# Shaping a nanobody against a DUF6398 protein

How can a binder cover exposed hydrophobic groups while satisfying the polar and charged groups between them? This site on a DUF6398 domain-containing protein from Bacillales poses that problem across a surface of loops and helices.

Target sequence: MKDPKMLEKKEQLLQLVRGFCQEYLDEDYGQLSCKMVEKLGRKRTVPFMSGKLEIWAAGIIHAIGTINFLFDKSFEPYVSVHDICEYYGAAQSTTSQKSKLLRDMFKMGHFGGEFATQVSEQNNPFNKLISVNGIIVSDDFFEK

Starting nanobody: EVQLVESGGGLVQAGGSLRLSCVASGITLGDYTNAWYRQPPGNERDWVATINNDTNTLADSVKGRFTVSRDNAKNTLYLQMNSLEPEDTATYYCWDFRNRIWGQGTLVTVSS

A model of the two together, with the target as the first chain:
Amino acid sequence: MKDPKMLEKKEQLLQLVRGFCQEYLDEDYGQLSCKMVEKLGRKRTVPFMSGKLEIWAAGIIHAIGTINFLFDKSFEPYVSVHDICEYYGAAQSTTSQKSKLLRDMFKMGHFGGEFATQVSEQNNPFNKLISVNGIIVSDDFFEK
Amino acid sequence: EVQLVESGGGLVQAGGSLRLSCVASGITLGDYTNAWYRQPPGNERDWVATINNDTNTLADSVKGRFTVSRDNAKNTLYLQMNSLEPEDTATYYCWDFRNRIWGQGTLVTVSS
């Protein structure tokens, strides 16, 4: 039986991550952030039941951003770590610690993982993505 | 001309340490995204570590043993490898995502 307080906190956390992604990022980040909240809510001990939800939201955005190109100005979208922390009212050190906890928990790497953005997949040096009439397809599409 | 040159590889006993360097010329590494990859003999090139602005990530297989860092004054990317295992035997490459360029690679051999 699901705890009603857990469901309420989960919905609040979903709204927090959606708000930032909708305003400053994109649909890809929004979907990945919400996916992470849902996975946290399915754990036997739900981590966001303790601590401030704003710190969890900052940690989630930071964790997903870290394994993608969020903090690199040469890619879109771009925000700084400071921008995330200012939005949520969280300290950078606290955000970084939560981010590392989440990255370790979900075994997050830079490519091929369930939290990789489309930009990250397109920039994987071993994905041979090519454009065919404006549609991006893998290079193995043409092997036969 | 844009160039990445790795160095610091060699033969080392299991449990030992090495520090790899990747010196960039023709570009500034700065606050952009760089990575280390490795190619074990007879296998595909695998991701090892990525560094950008103030964050870095490591592959699960090297967490706790390897550290990635960058010295912007020397325009150099580093990989500190501790507690080396025979499975770490590979040619190690640095990669720059912005310019999409590989270094030449440096061979690391870990003997048991």

All structures here are modeled, so every effect on binding is a prediction rather than a measurement. Residues are numbered sequentially along each chain, not by an antibody scheme. Each round modifies the parent, the best design so far.

## Round 1

Problem: What does Y32H do in CDR1?

Solution: Y32H is computed to be strongly unfavorable. The parent's tyrosine lies against target D72 and S74, whereas the variant has no reliable binding pose. Histidine's smaller, more polar ring may cover this loop poorly.

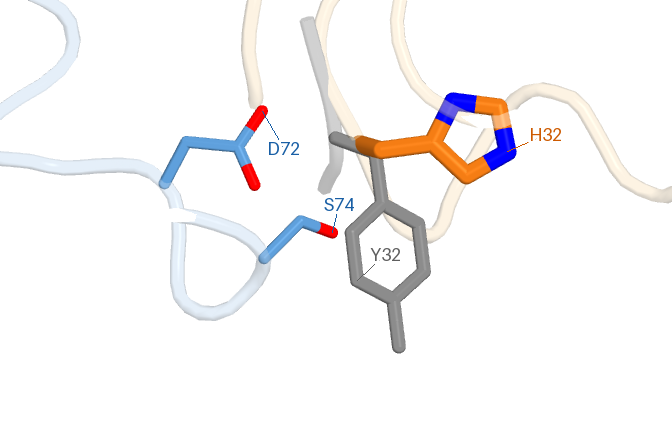
Y32H, with the old side chain gray, the new one orange, and target D72 and S74 blue. Only one of the repeated predictions is pictured each time, with dashes for its possible hydrogen bonds; the text goes by what most predictions agree on, which may be fewer bonds.

## Round 2

Problem: How does W95V fare in CDR3?

Solution: It too is computed to be strongly unfavorable. Tryptophan rests on target P125, and with valine the complex becomes uncertain. Proline rings pack well on broad aromatic faces, which valine lacks.

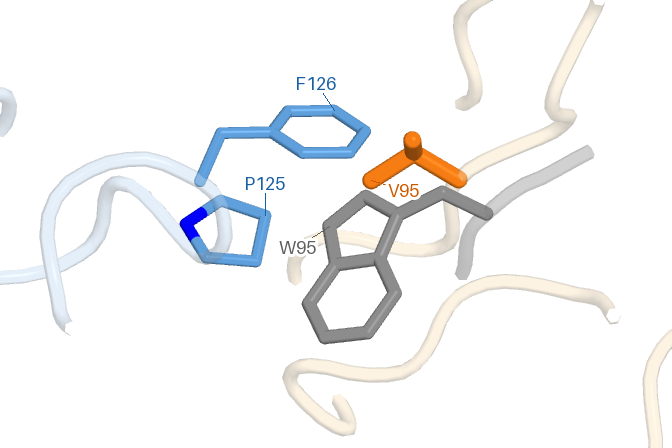
W95V beside target P125 and F126.

## Round 3

Problem: What happens with Y32Q?

Solution: The computed effect is strongly unfavorable. No dependable arrangement replaces tyrosine's contacts with target D72 and S74. Glutamine can hydrogen bond, but that apparently does not make up for a large ring.

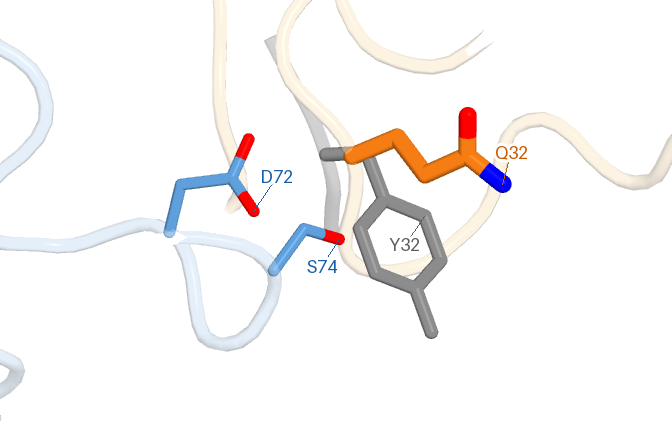
Y32Q near target D72 and S74.

## Round 4

Problem: What does T57V change in CDR2?

Solution: T57V is computed to be roughly neutral, and the parent stays. Threonine only grazes target T66, I67, R103 and H110. Valine, similar in size but nonpolar, settles against I67, seemingly too small a gain to matter.

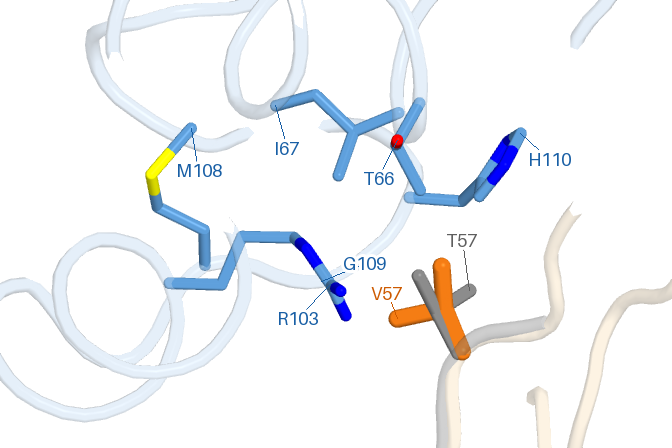
T57V among target residues including T66, I67, R103 and H110.

## Round 5

Problem: How does T50A affect CDR2?

Solution: This substitution is computed to be unfavorable. Both residues contact target H110, so the contacts alone do not explain the loss. Alanine may fill the space less completely.

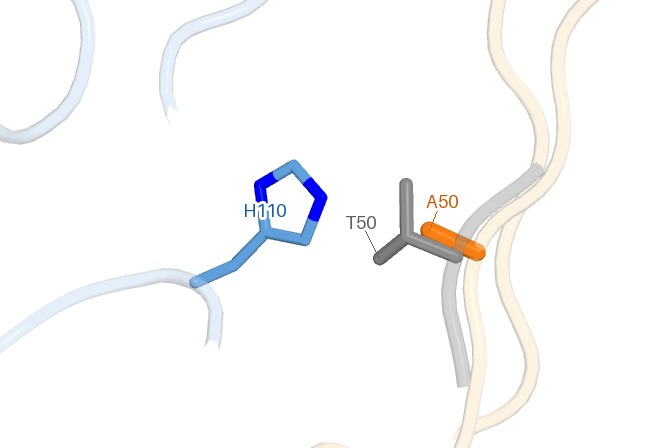
T50A next to target H110.

## Round 6

Problem: What do D31V, Y32A and N52D do together?

Solution: The trio is computed to be strongly unfavorable. In the parent, D31 has no stable target contact, Y32 meets target D72 and S74, and N52 brushes target F71. The variant cannot be placed confidently. Losing tyrosine is a plausible cause, given rounds 1 and 3, but is not isolated here.

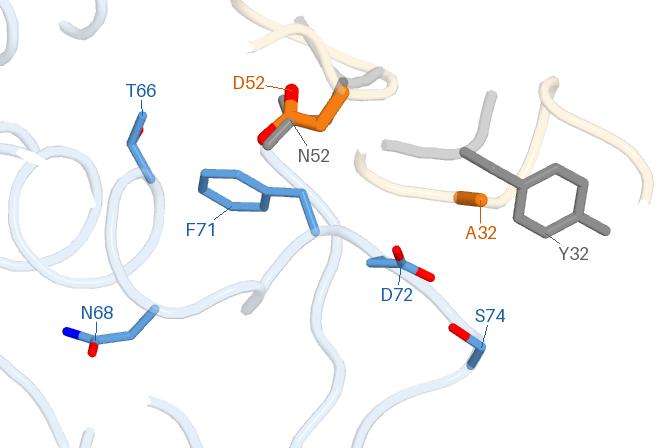
Y32A and N52D near target F71, D72 and S74.

## Round 7

Problem: What follows from adding a charge with T57E?

Solution: The result is computed to be strongly unfavorable. Threonine's light contacts with target T66, I67, R103 and H110 give way to an uncertain pose. Glutamate could in principle pair with that arginine, but burying charge near the isoleucine may cost more.

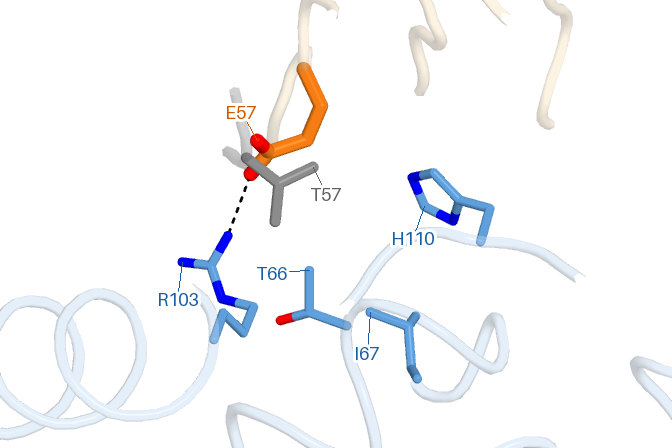
T57E with target T66, I67, R103 and H110.

## Round 8

Problem: What does lengthening a CDR2 acid with D54E do?

Solution: D54E is computed to be favorable and enters the parent. Aspartate has no steady partner on the target, while glutamate reaches target F71 and V81. The charge is unchanged, so the extra methylene probably helps through reach.

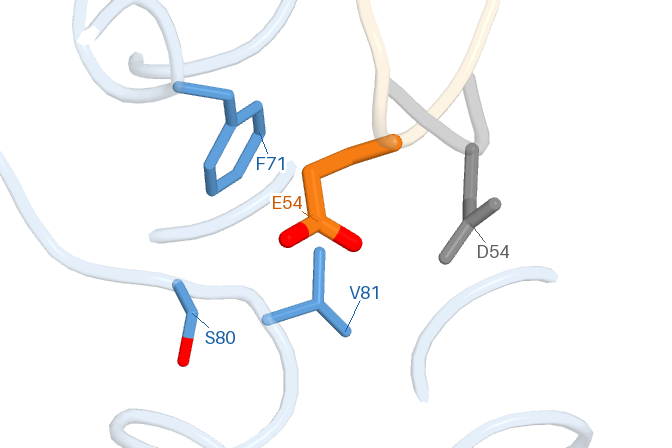
D54E beside target F71, S80 and V81.

## Round 9

Problem: How do T33S, E54D and L58Y fare?

Solution: Together they are computed to be strongly unfavorable, leaving no trustworthy pose. The parent's T33 touches target F69 and hydrogen bonds with target D72, while its L58 has no consistent contact. E54D reverses the previous gain, but the blame cannot be divided.

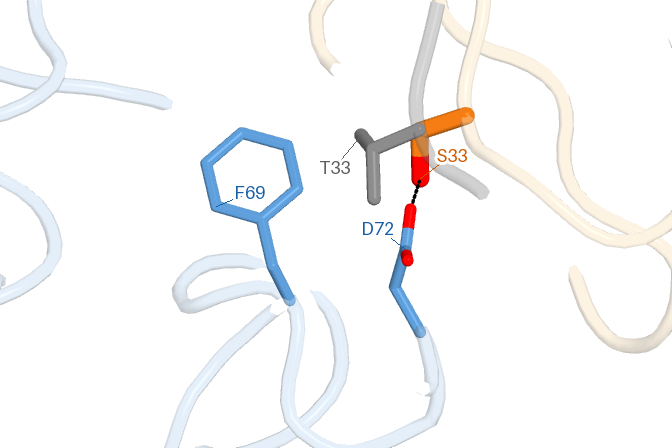
T33S near target F69 and D72.

## Round 10

Problem: What about T50S, which keeps a hydroxyl?

Solution: Serine is computed to be unfavorable, although it still contacts target H110. Since alanine also falls short, threonine's branched shape may be what fits here.

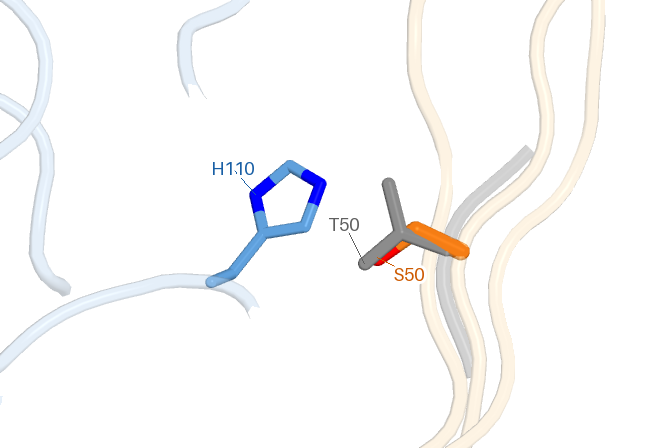
T50S alongside target H110.

## Round 11

Problem: What comes of T33N, N53L and E54M?

Solution: This set is computed to be strongly unfavorable. It alters the residues that hydrogen bond with target D72, skim target F71, and lie against target F71 and V81, respectively. With the new pose unresolved, no single cause emerges.

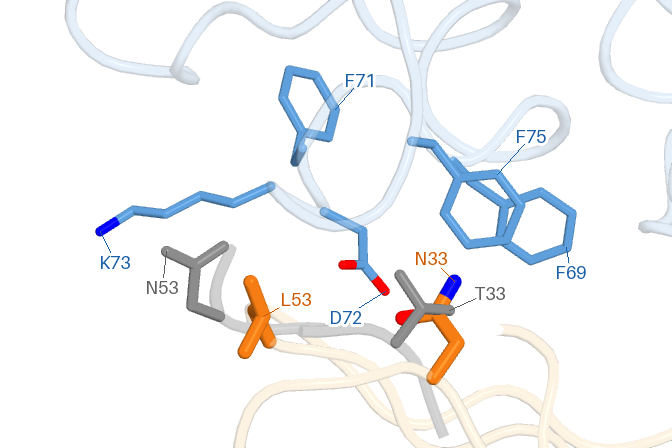
T33N and N53L near target F69, F71 and D72.

## Round 12

Problem: How does W95L compare with the parent?

Solution: W95L is computed to be unfavorable. Leucine still meets target P125, but the nanobody shifts. Binder Y37 loses target P125 and binder F97 loses target F75, although binder T50 gains a hydrogen bond to target H110. Taken with W95V, this suggests that tryptophan's bulk helps position its neighbors.

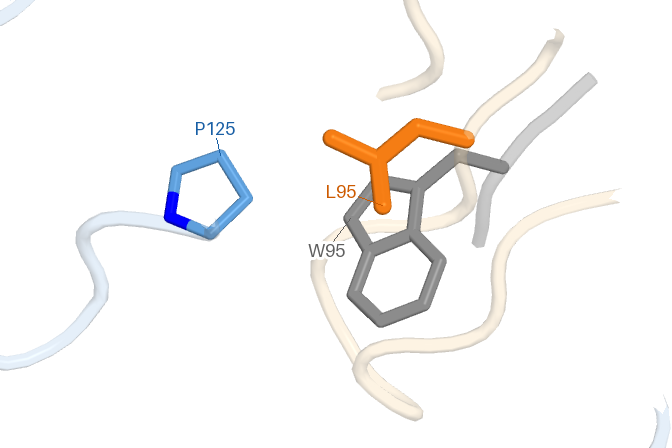
W95L beside target P125.

## Round 13

Problem: What is the effect of T55L, F97W and R98Y?

Solution: The combination is computed to be strongly unfavorable. In the parent, T55 contacts target T66, F97 nestles among target F69, F75 and F111, and R98 meets target S74. The variant finds no convincing pose. Tryptophan might crowd the aromatic cluster, though either other substitution could be responsible.

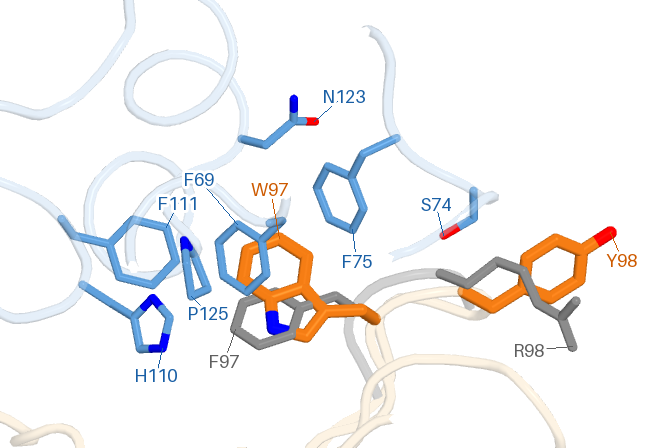
F97W and R98Y near target F69, S74, F75 and F111.

## Round 14

Problem: What does R98I do alone?

Solution: Isoleucine is computed to be strongly unfavorable. Arginine lies along target S74, and without it the binding geometry is uncertain. A long, flexible side chain with a polar tip may suit this loop, though the contact hardly explains so large a loss.

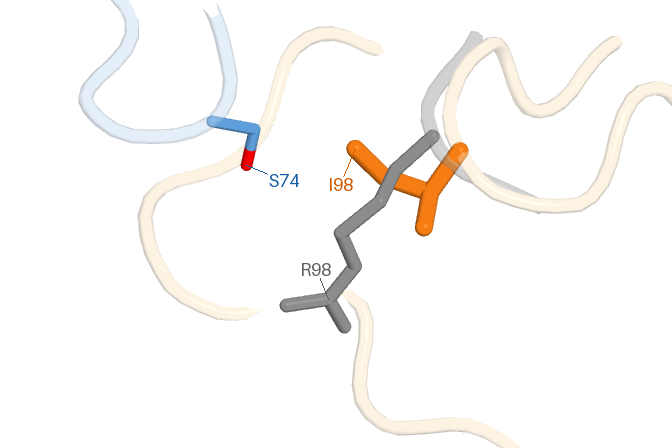
R98I next to target S74.

## Round 15

Problem: How does T57L fare?

Solution: T57L is computed to be favorable and joins D54E in the parent. Where threonine made glancing contacts, leucine packs against target T66, I67, R103 and H110. Binder T50 gains a hydrogen bond to target H110, while binder R100 loses one to target N123. Leucine plausibly offers more reach than valine without glutamate's charge.

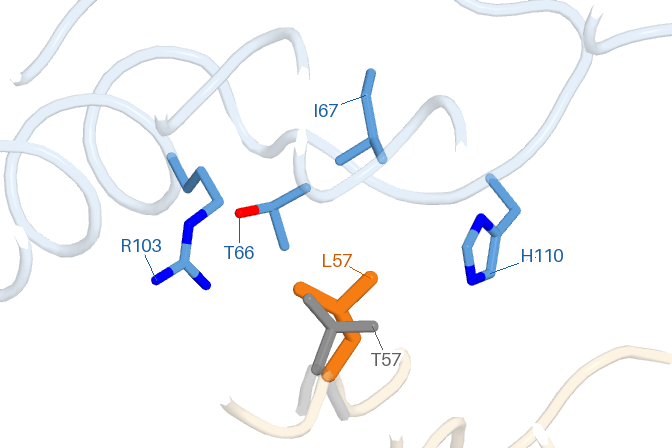
T57L among target T66, I67, R103 and H110.

## Round 16

Problem: What results from T33S, N52I and T55V?

Solution: The three are computed to be favorable together, and all are kept. S33 preserves threonine's contact with target F69 and its hydrogen bonds to target D72. Whereas N52 only grazed target T66, I52 rests on target F69 and F71. V55 keeps target T66 and adds target H62.

Nearby, binder N53 gains a hydrogen bond to the backbone of target F71, while binder E54 loses contact with that residue. Better nonpolar coverage is a likely explanation, but no substitution earns the credit alone. T33S also appears in round 9, a reminder that an unfavorable set can contain a tolerable member.

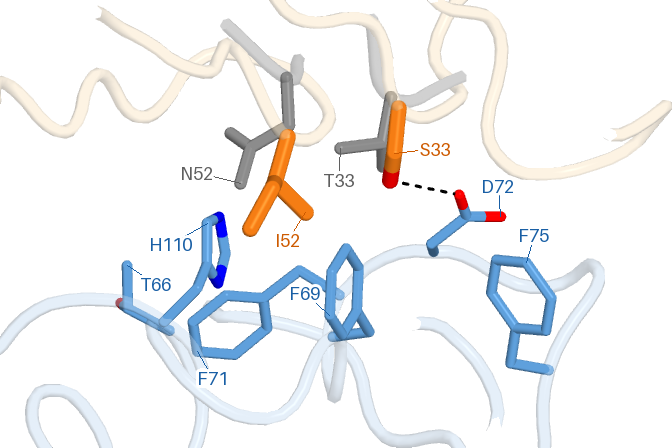
T33S and N52I near target T66, F69, F71 and D72.

## The resulting design

The best design carries T33S, N52I, D54E, T55V and T57L. It is computed to be far more favorable than the start, with a confidently modeled interface.

Final sequence: EVQLVESGGGLVQAGGSLRLSCVASGITLGDYSNAWYRQPPGNERDWVATIINEVNLLADSVKGRFTVSRDNAKNTLYLQMNSLEPEDTATYYCWDFRNRIWGQGTLVTVSS

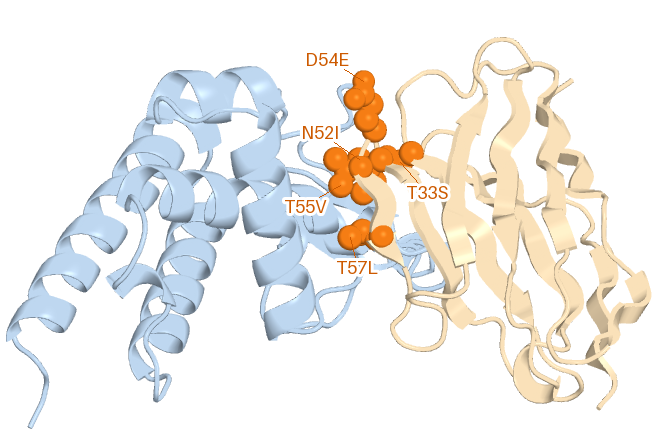
The whole final complex, with the target pale blue, the binder pale orange, and side chains that differ from the start as orange spheres.

## What does this target want from a binder?

The predictions favor keeping the binder's aromatic residues: Y32 on the target's D72–S74 loop, W95 on target P125 and, less directly tested, F97 among target F69, F75 and F111. They also favor binder R98 beside target S74, a branched T50 at target H110, and a small hydroxyl residue at position 33 to hydrogen bond with target D72.

Gains center on CDR2. The models favor leucine at 57 against target T66 and I67 and, as part of a set, isoleucine at 52 and valine at 55. Glutamate is favored over aspartate at 54, although its packing does not persist in the final model.

The framework makes contacts that no round tests. Binder Y37, R45 and W102 cover the target's P125–F126 patch, binder W47 meets target G109 and H110, and binder K63 forms a salt bridge with target D104.

The predictions argue against shrinking binder Y32, W95 or T50, replacing R98 with isoleucine, or placing a negative charge at position 57.